How does a small helical protein hold on to a surface where positive and negative charges lie among hydroxyl groups and short nonpolar side chains? Any polar group it buries gives up water and needs a new partner. That is the problem posed by this site on a response regulator transcription factor from Micrococcales, whose sequence here may be a single domain.

Target sequence: MRRGGEASRLIGVVGDPDAALAELTSRERQVLDLLAEGLSNGQIAQRLYISTKTASVHVSAILRKLGVASRTEAAVLATRQVA

Starting minibinder, 90 residues: SKEKAKKELRDLISDLIKAIEEYPTSKDPEVQEIISSLRRMLRENKADEEEVKRLKRRLEEFVRRKGGDYTTSLLLFDRIIKDIREIEAQ

Every structure and every change in binding below is a prediction, not a measurement. The binder meets the target through helices 1 and 4 and nearby loops. Each step modifies the running best, initially the starting design, and all substitutions are in the binder.

## Step 1: L12->Y

L12, on helix 1, rests against target K53. L12->Y is likely, relative to the running best, strongly detrimental to predicted binding. The variant has no reliable bound arrangement to inspect, but the aromatic ring may be too bulky here.

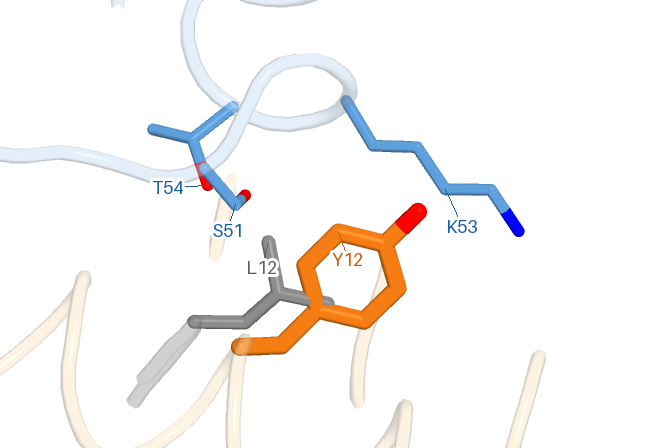
L12->Y beside target S51, K53 and T54, with the old side chain gray, the new one orange and target residues blue. Only one of the repeated predictions is pictured each time, with dashes for its possible hydrogen bonds; the text goes by what most predictions agree on, which may be fewer bonds.

## Step 2: D11->A + S26->A + E88->L

D11 on helix 1 grazes target S51, while binder S26 (loop) and E88 (helix 4) make no lasting contact. Per the model, these substitutions probably leave affinity about the same. A11 still grazes S51 and the others stay clear, suggesting that all three positions are peripheral. The substitutions are not kept.

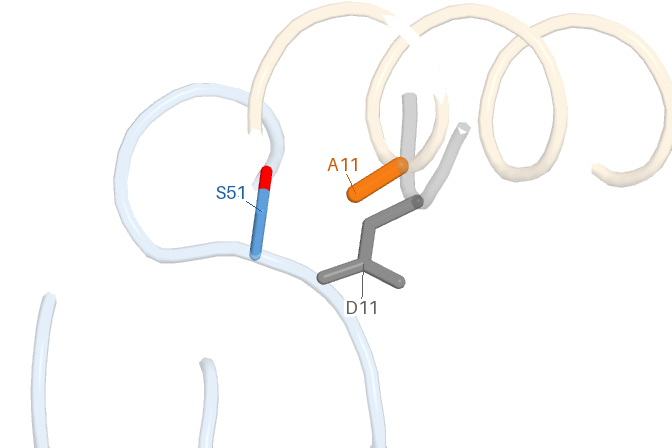
D11->A beside target S51.

## Step 3: L76->S

L76, on helix 4, lies against target T54 and V57. Predicted binding strength for L76->S seems far lower than for the running best. No dependable complex emerges. Serine is probably too small and polar to cover the methyl groups of those target residues.

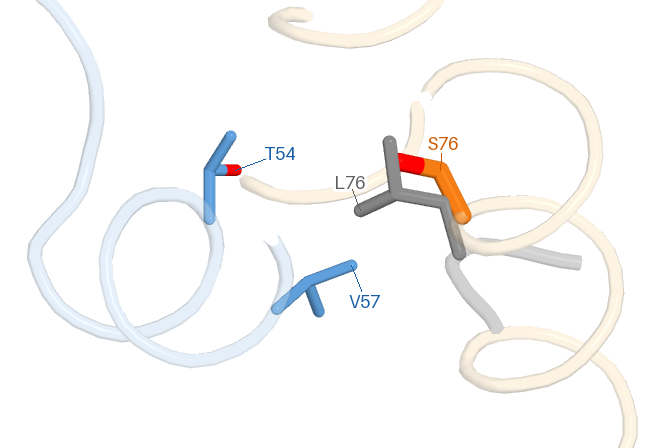
L76->S near target T54 and V57.

## Step 4: D83->Q

D83, on helix 4, forms a salt bridge with target K53. Under D83->Q, interaction with the target is expected to be disfavoured. Glutamine only brushes K53, and binder L75 loses contact with target R64. Removing the charge pair is the likely cost.

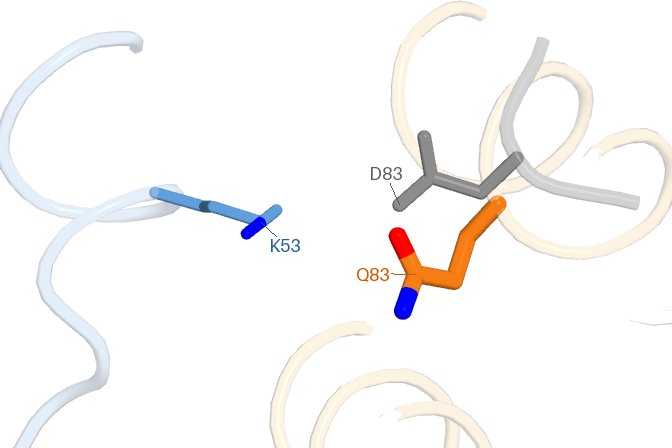
D83->Q beside target K53.

## Step 5: L75->K

L75, on helix 4, sits against target V57, A61 and R64. When L75->K is introduced, modelled binding is greatly weakened. The binder cannot be placed with confidence. Lysine would bring a charge onto a nonpolar patch, next to the already positive R64.

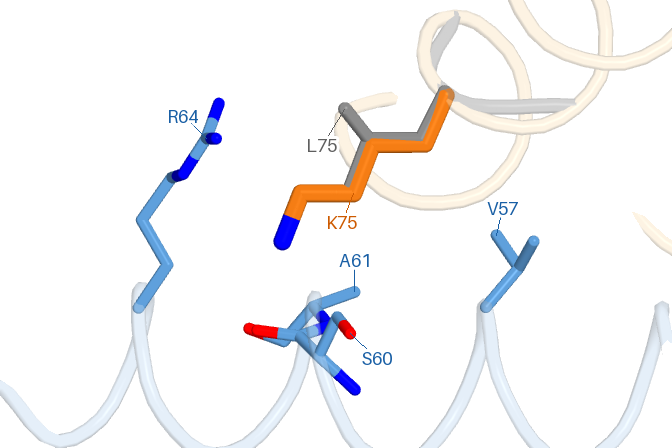
L75->K, overlaid on the earlier design's pose, with target V57, S60, A61 and R64.

## Step 6: E22->H

E22, on helix 1, contacts target T25 and R27. Relative to the running best, E22->H is likely very harmful to predicted binding. Histidine keeps R27 but loses T25, and binder T72 loses its hydrogen bond to target E28. A flexible, negative side chain may suit the surroundings of R27 better than a ring.

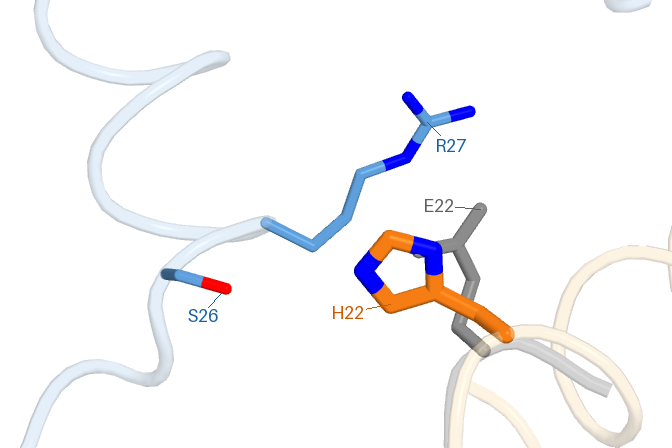
E22->H near target S26 and R27, with the old binder overlaid on the new pose.

## Step 7: D11->Q + E22->Y + L75->F

D11 skims target S51, E22 meets target T25 and R27, and L75 covers target V57, A61 and R64. Per the model, the combination probably lowers affinity sharply. No trustworthy bound structure results. The rings at 22 and 75 may fit poorly, but the effects cannot be separated.

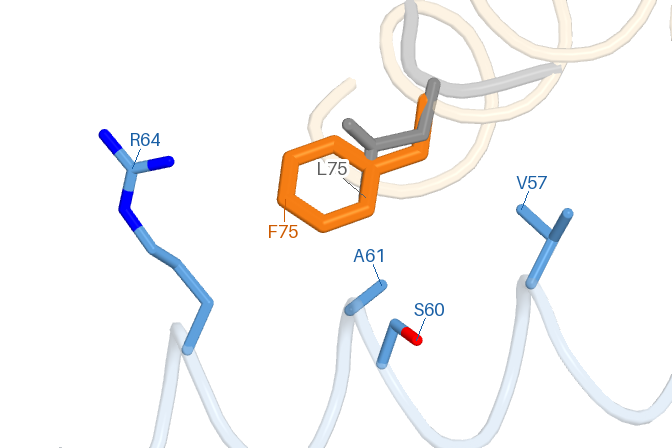
L75->F with target V57, S60, A61 and R64.

## Step 8: D11->F + L12->R + R79->Q

D11 lightly touches target S51. L12 leans on target K53, which R79 on helix 4 just reaches. Computed binding strength for this variant seems far below that of the running best. Its placement is uncertain. Arginine at 12 could crowd or repel K53, though no single substitution can be blamed.

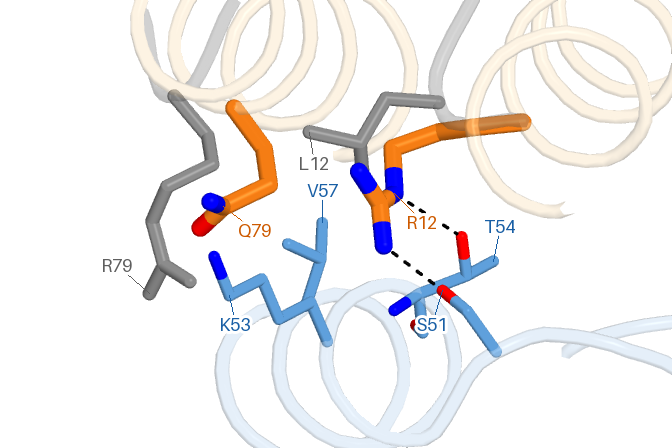
L12->R and R79->Q with target S51, K53, T54 and V57.

## Step 9: D69->N

Loop residue D69 lies against target K65 and forms a salt bridge with it. Under D69->N, interaction is predicted to be essentially unaffected. N69 stays against K65 and hydrogen-bonds to it through the binder backbone, perhaps offsetting the lost charge pair. D69 is retained.

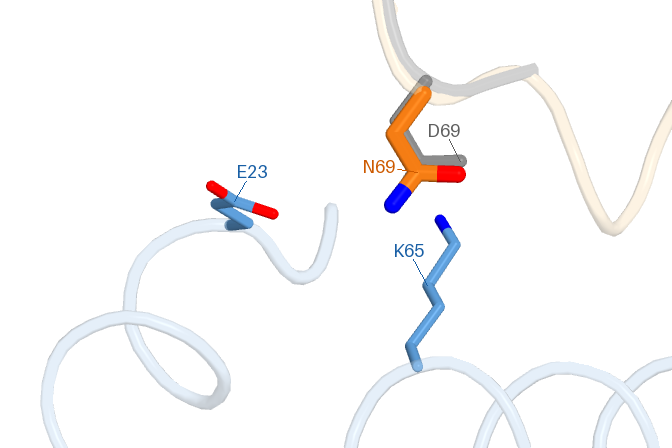
D69->N near target E23 and K65.

## Step 10: L12->F

L12 again starts in contact with target K53. When L12->F enters the running best, predicted binding is much weaker. As with tyrosine, no convincing complex is found. Phenylalanine lacks the hydroxyl, so the ring itself is the likely problem in both.

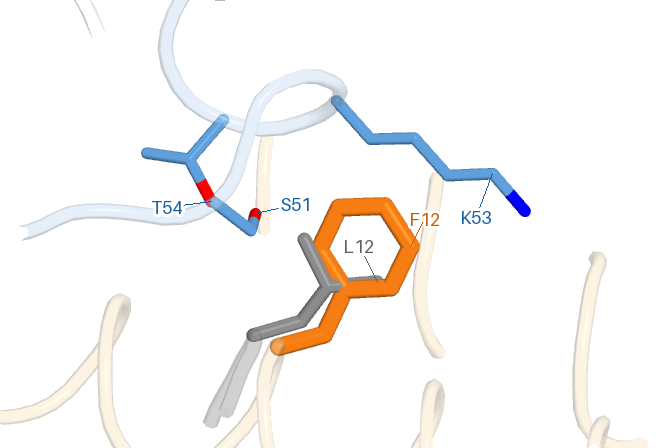
L12->F beside target S51, K53 and T54.

## Step 11: L12->T + D15->E + D83->N

L12 and D83 both engage target K53. D15, on helix 1, nestles against target I50 and T54, hydrogen-bonding to T54 and to the side chain and backbone of target S51. The combination is likely about neutral for modelled binding relative to the running best.

The contacts nevertheless rearrange. T12 hydrogen-bonds to T54. E15 keeps I50 and T54 but trades the aspartate's hydrogen bonds for one to target H58 and a salt bridge with target R27. N83 has no steady partner, and the salt bridges from binder E8 and D69 to target K53 and K65 disappear. Gains and losses appear to cancel, and the starting design stays.

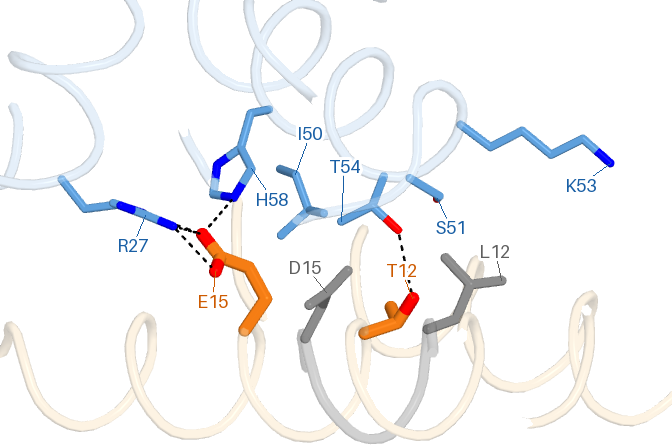
D15->E and L12->T with target R27, I50, S51, K53, T54 and H58.

## Step 12: A5->D + K18->R + T72->S

On helix 1, A5 has no steady contact and K18 grazes target Y49. On helix 4, T72 hydrogen-bonds to target E28 and touches target H58. Per the model, this set probably boosts affinity, and it becomes the running best. D5 remains off the interface, R18 skims target Y49 and I50, and S72 keeps the E28 bond. These contacts neither explain the gain nor single out a substitution.

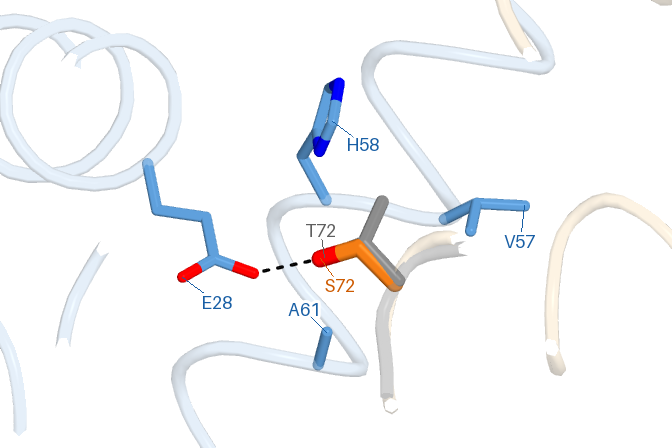
T72->S with target E28, V57, H58 and A61.

## Step 13: D69->Y

In the new running best, D69 holds target K65 through packing, a salt bridge and a backbone hydrogen bond. Predicted binding strength for D69->Y seems far lower. Tyrosine lies against target E23 and K65 without either polar link. Since asparagine is tolerated in step 9, bulk or lost polar bonding is a likelier cause than charge alone.

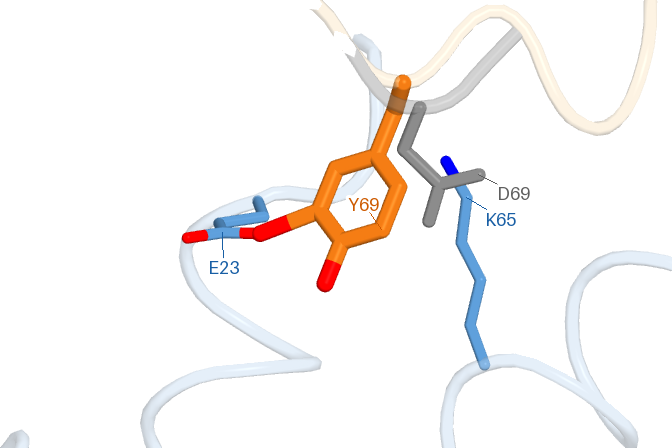
D69->Y near target E23 and K65.

## Step 14: T71->M

T71, on helix 4, now touches only target A61. Under T71->M, interaction is expected to be favoured, and the substitution is carried forward. Methionine reaches across target A61, R64 and K65, while binder D69 keeps only its salt bridge to K65. The longer, flexible side chain probably buries the hydrocarbon stems of the two basic residues.

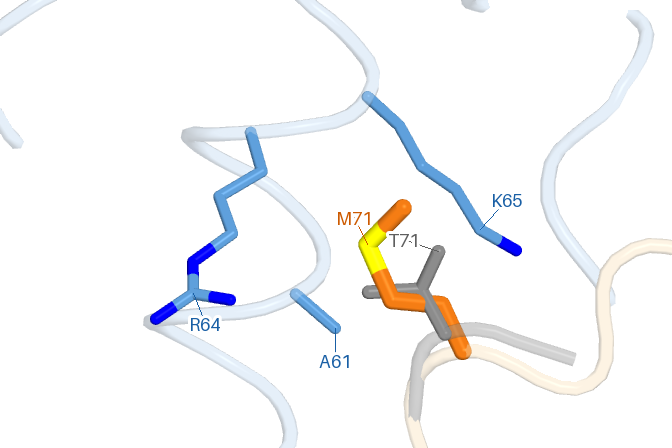
T71->M with target A61, R64 and K65.

## Step 15: R79->Q

R79 now lies against target K53, placing two positive charges close together. When R79->Q is introduced, modelled binding improves, giving a new running best. Glutamine keeps the contact, and binder E22 gains a hydrogen bond to the backbone of target S26. Relief of repulsion is the likely reason, which suggests that the loss in step 8 comes from the accompanying substitutions.

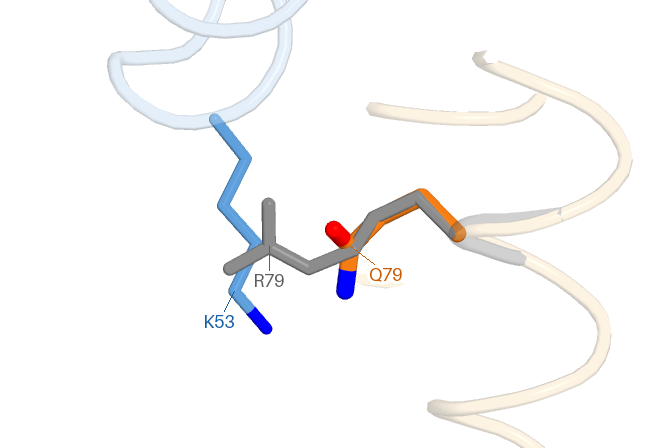
R79->Q beside target K53.

## Step 16: S72->W

S72 now hydrogen-bonds to target E28 and H58. S72->W is likely, relative to the running best, severely detrimental to computed binding. Tryptophan touches target R27, E28, V31 and H58 but loses the E28 hydrogen bond. Binder E22 gains a salt bridge with R27 while giving up target T25 and its bonds to the target backbone. The large ring probably disturbs this polar network.

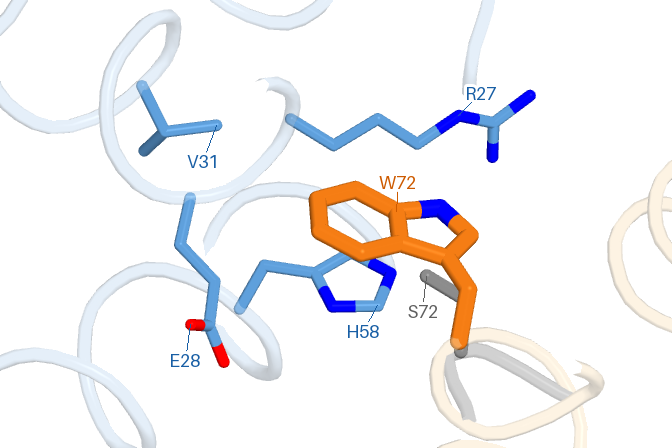
S72->W with target R27, E28, V31 and H58, the old binder overlaid on the new pose.

## Step 17: D15->H

D15 sits against target I50 and T54 and hydrogen-bonds to target S51 and T54. Per the model, D15->H probably lowers affinity by a wide margin. No reliable binding geometry emerges. Histidine presumably cannot replace a carboxylate's hydrogen bonding, whereas glutamate in step 11 keeps that group and finds other partners.

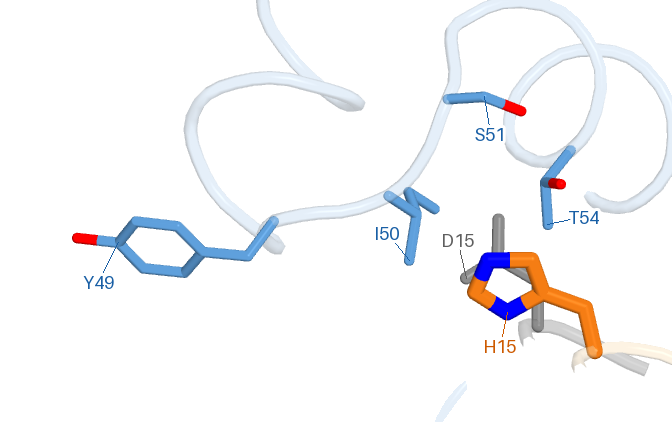
D15->H with target Y49, I50, S51 and T54.

## The overall best design

The best design comes from step 15 and carries A5->D + K18->R + T71->M + T72->S + R79->Q. It is predicted to bind far better than the start, with a confidently modelled interface.

Final sequence: SKEKDKKELRDLISDLIRAIEEYPTSKDPEVQEIISSLRRMLRENKADEEEVKRLKRRLEEFVRRKGGDYMSSLLLFDQIIKDIREIEAQ

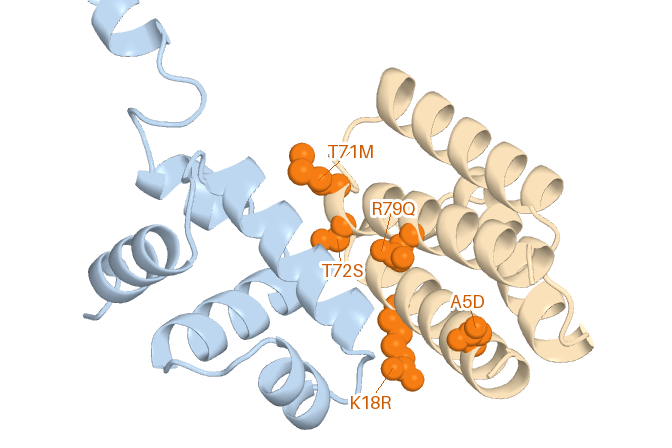
The final complex, with the target pale blue, the binder pale orange and side chains that differ from the start as orange spheres.

## What this target wants

The predictions favour aliphatic side chains on binder helix 4: L76 over target T54 and V57, L75 over V57 and A61, and M71 along A61, R64 and K65. Around target K53, they favour binder L12, a neutral Q79 and an acidic D83.

They also favour well-fitted polar groups around this core. Binder D15 bonds to target S51 and T54, binder E22 to the backbone of target S26 and R27, and the small binder S72 to target E28 and H58. Aspartate or asparagine at binder position 69 suits target K65. Binder R18 reaches the backbone of target Y49, though its own contribution is untested.

The predictions argue against aromatic rings at binder positions 12, 15, 22, 69 and 72, polar or charged replacements for L75 and L76, a positive charge facing target K53, and removing the acid at binder position 83 without compensating contacts.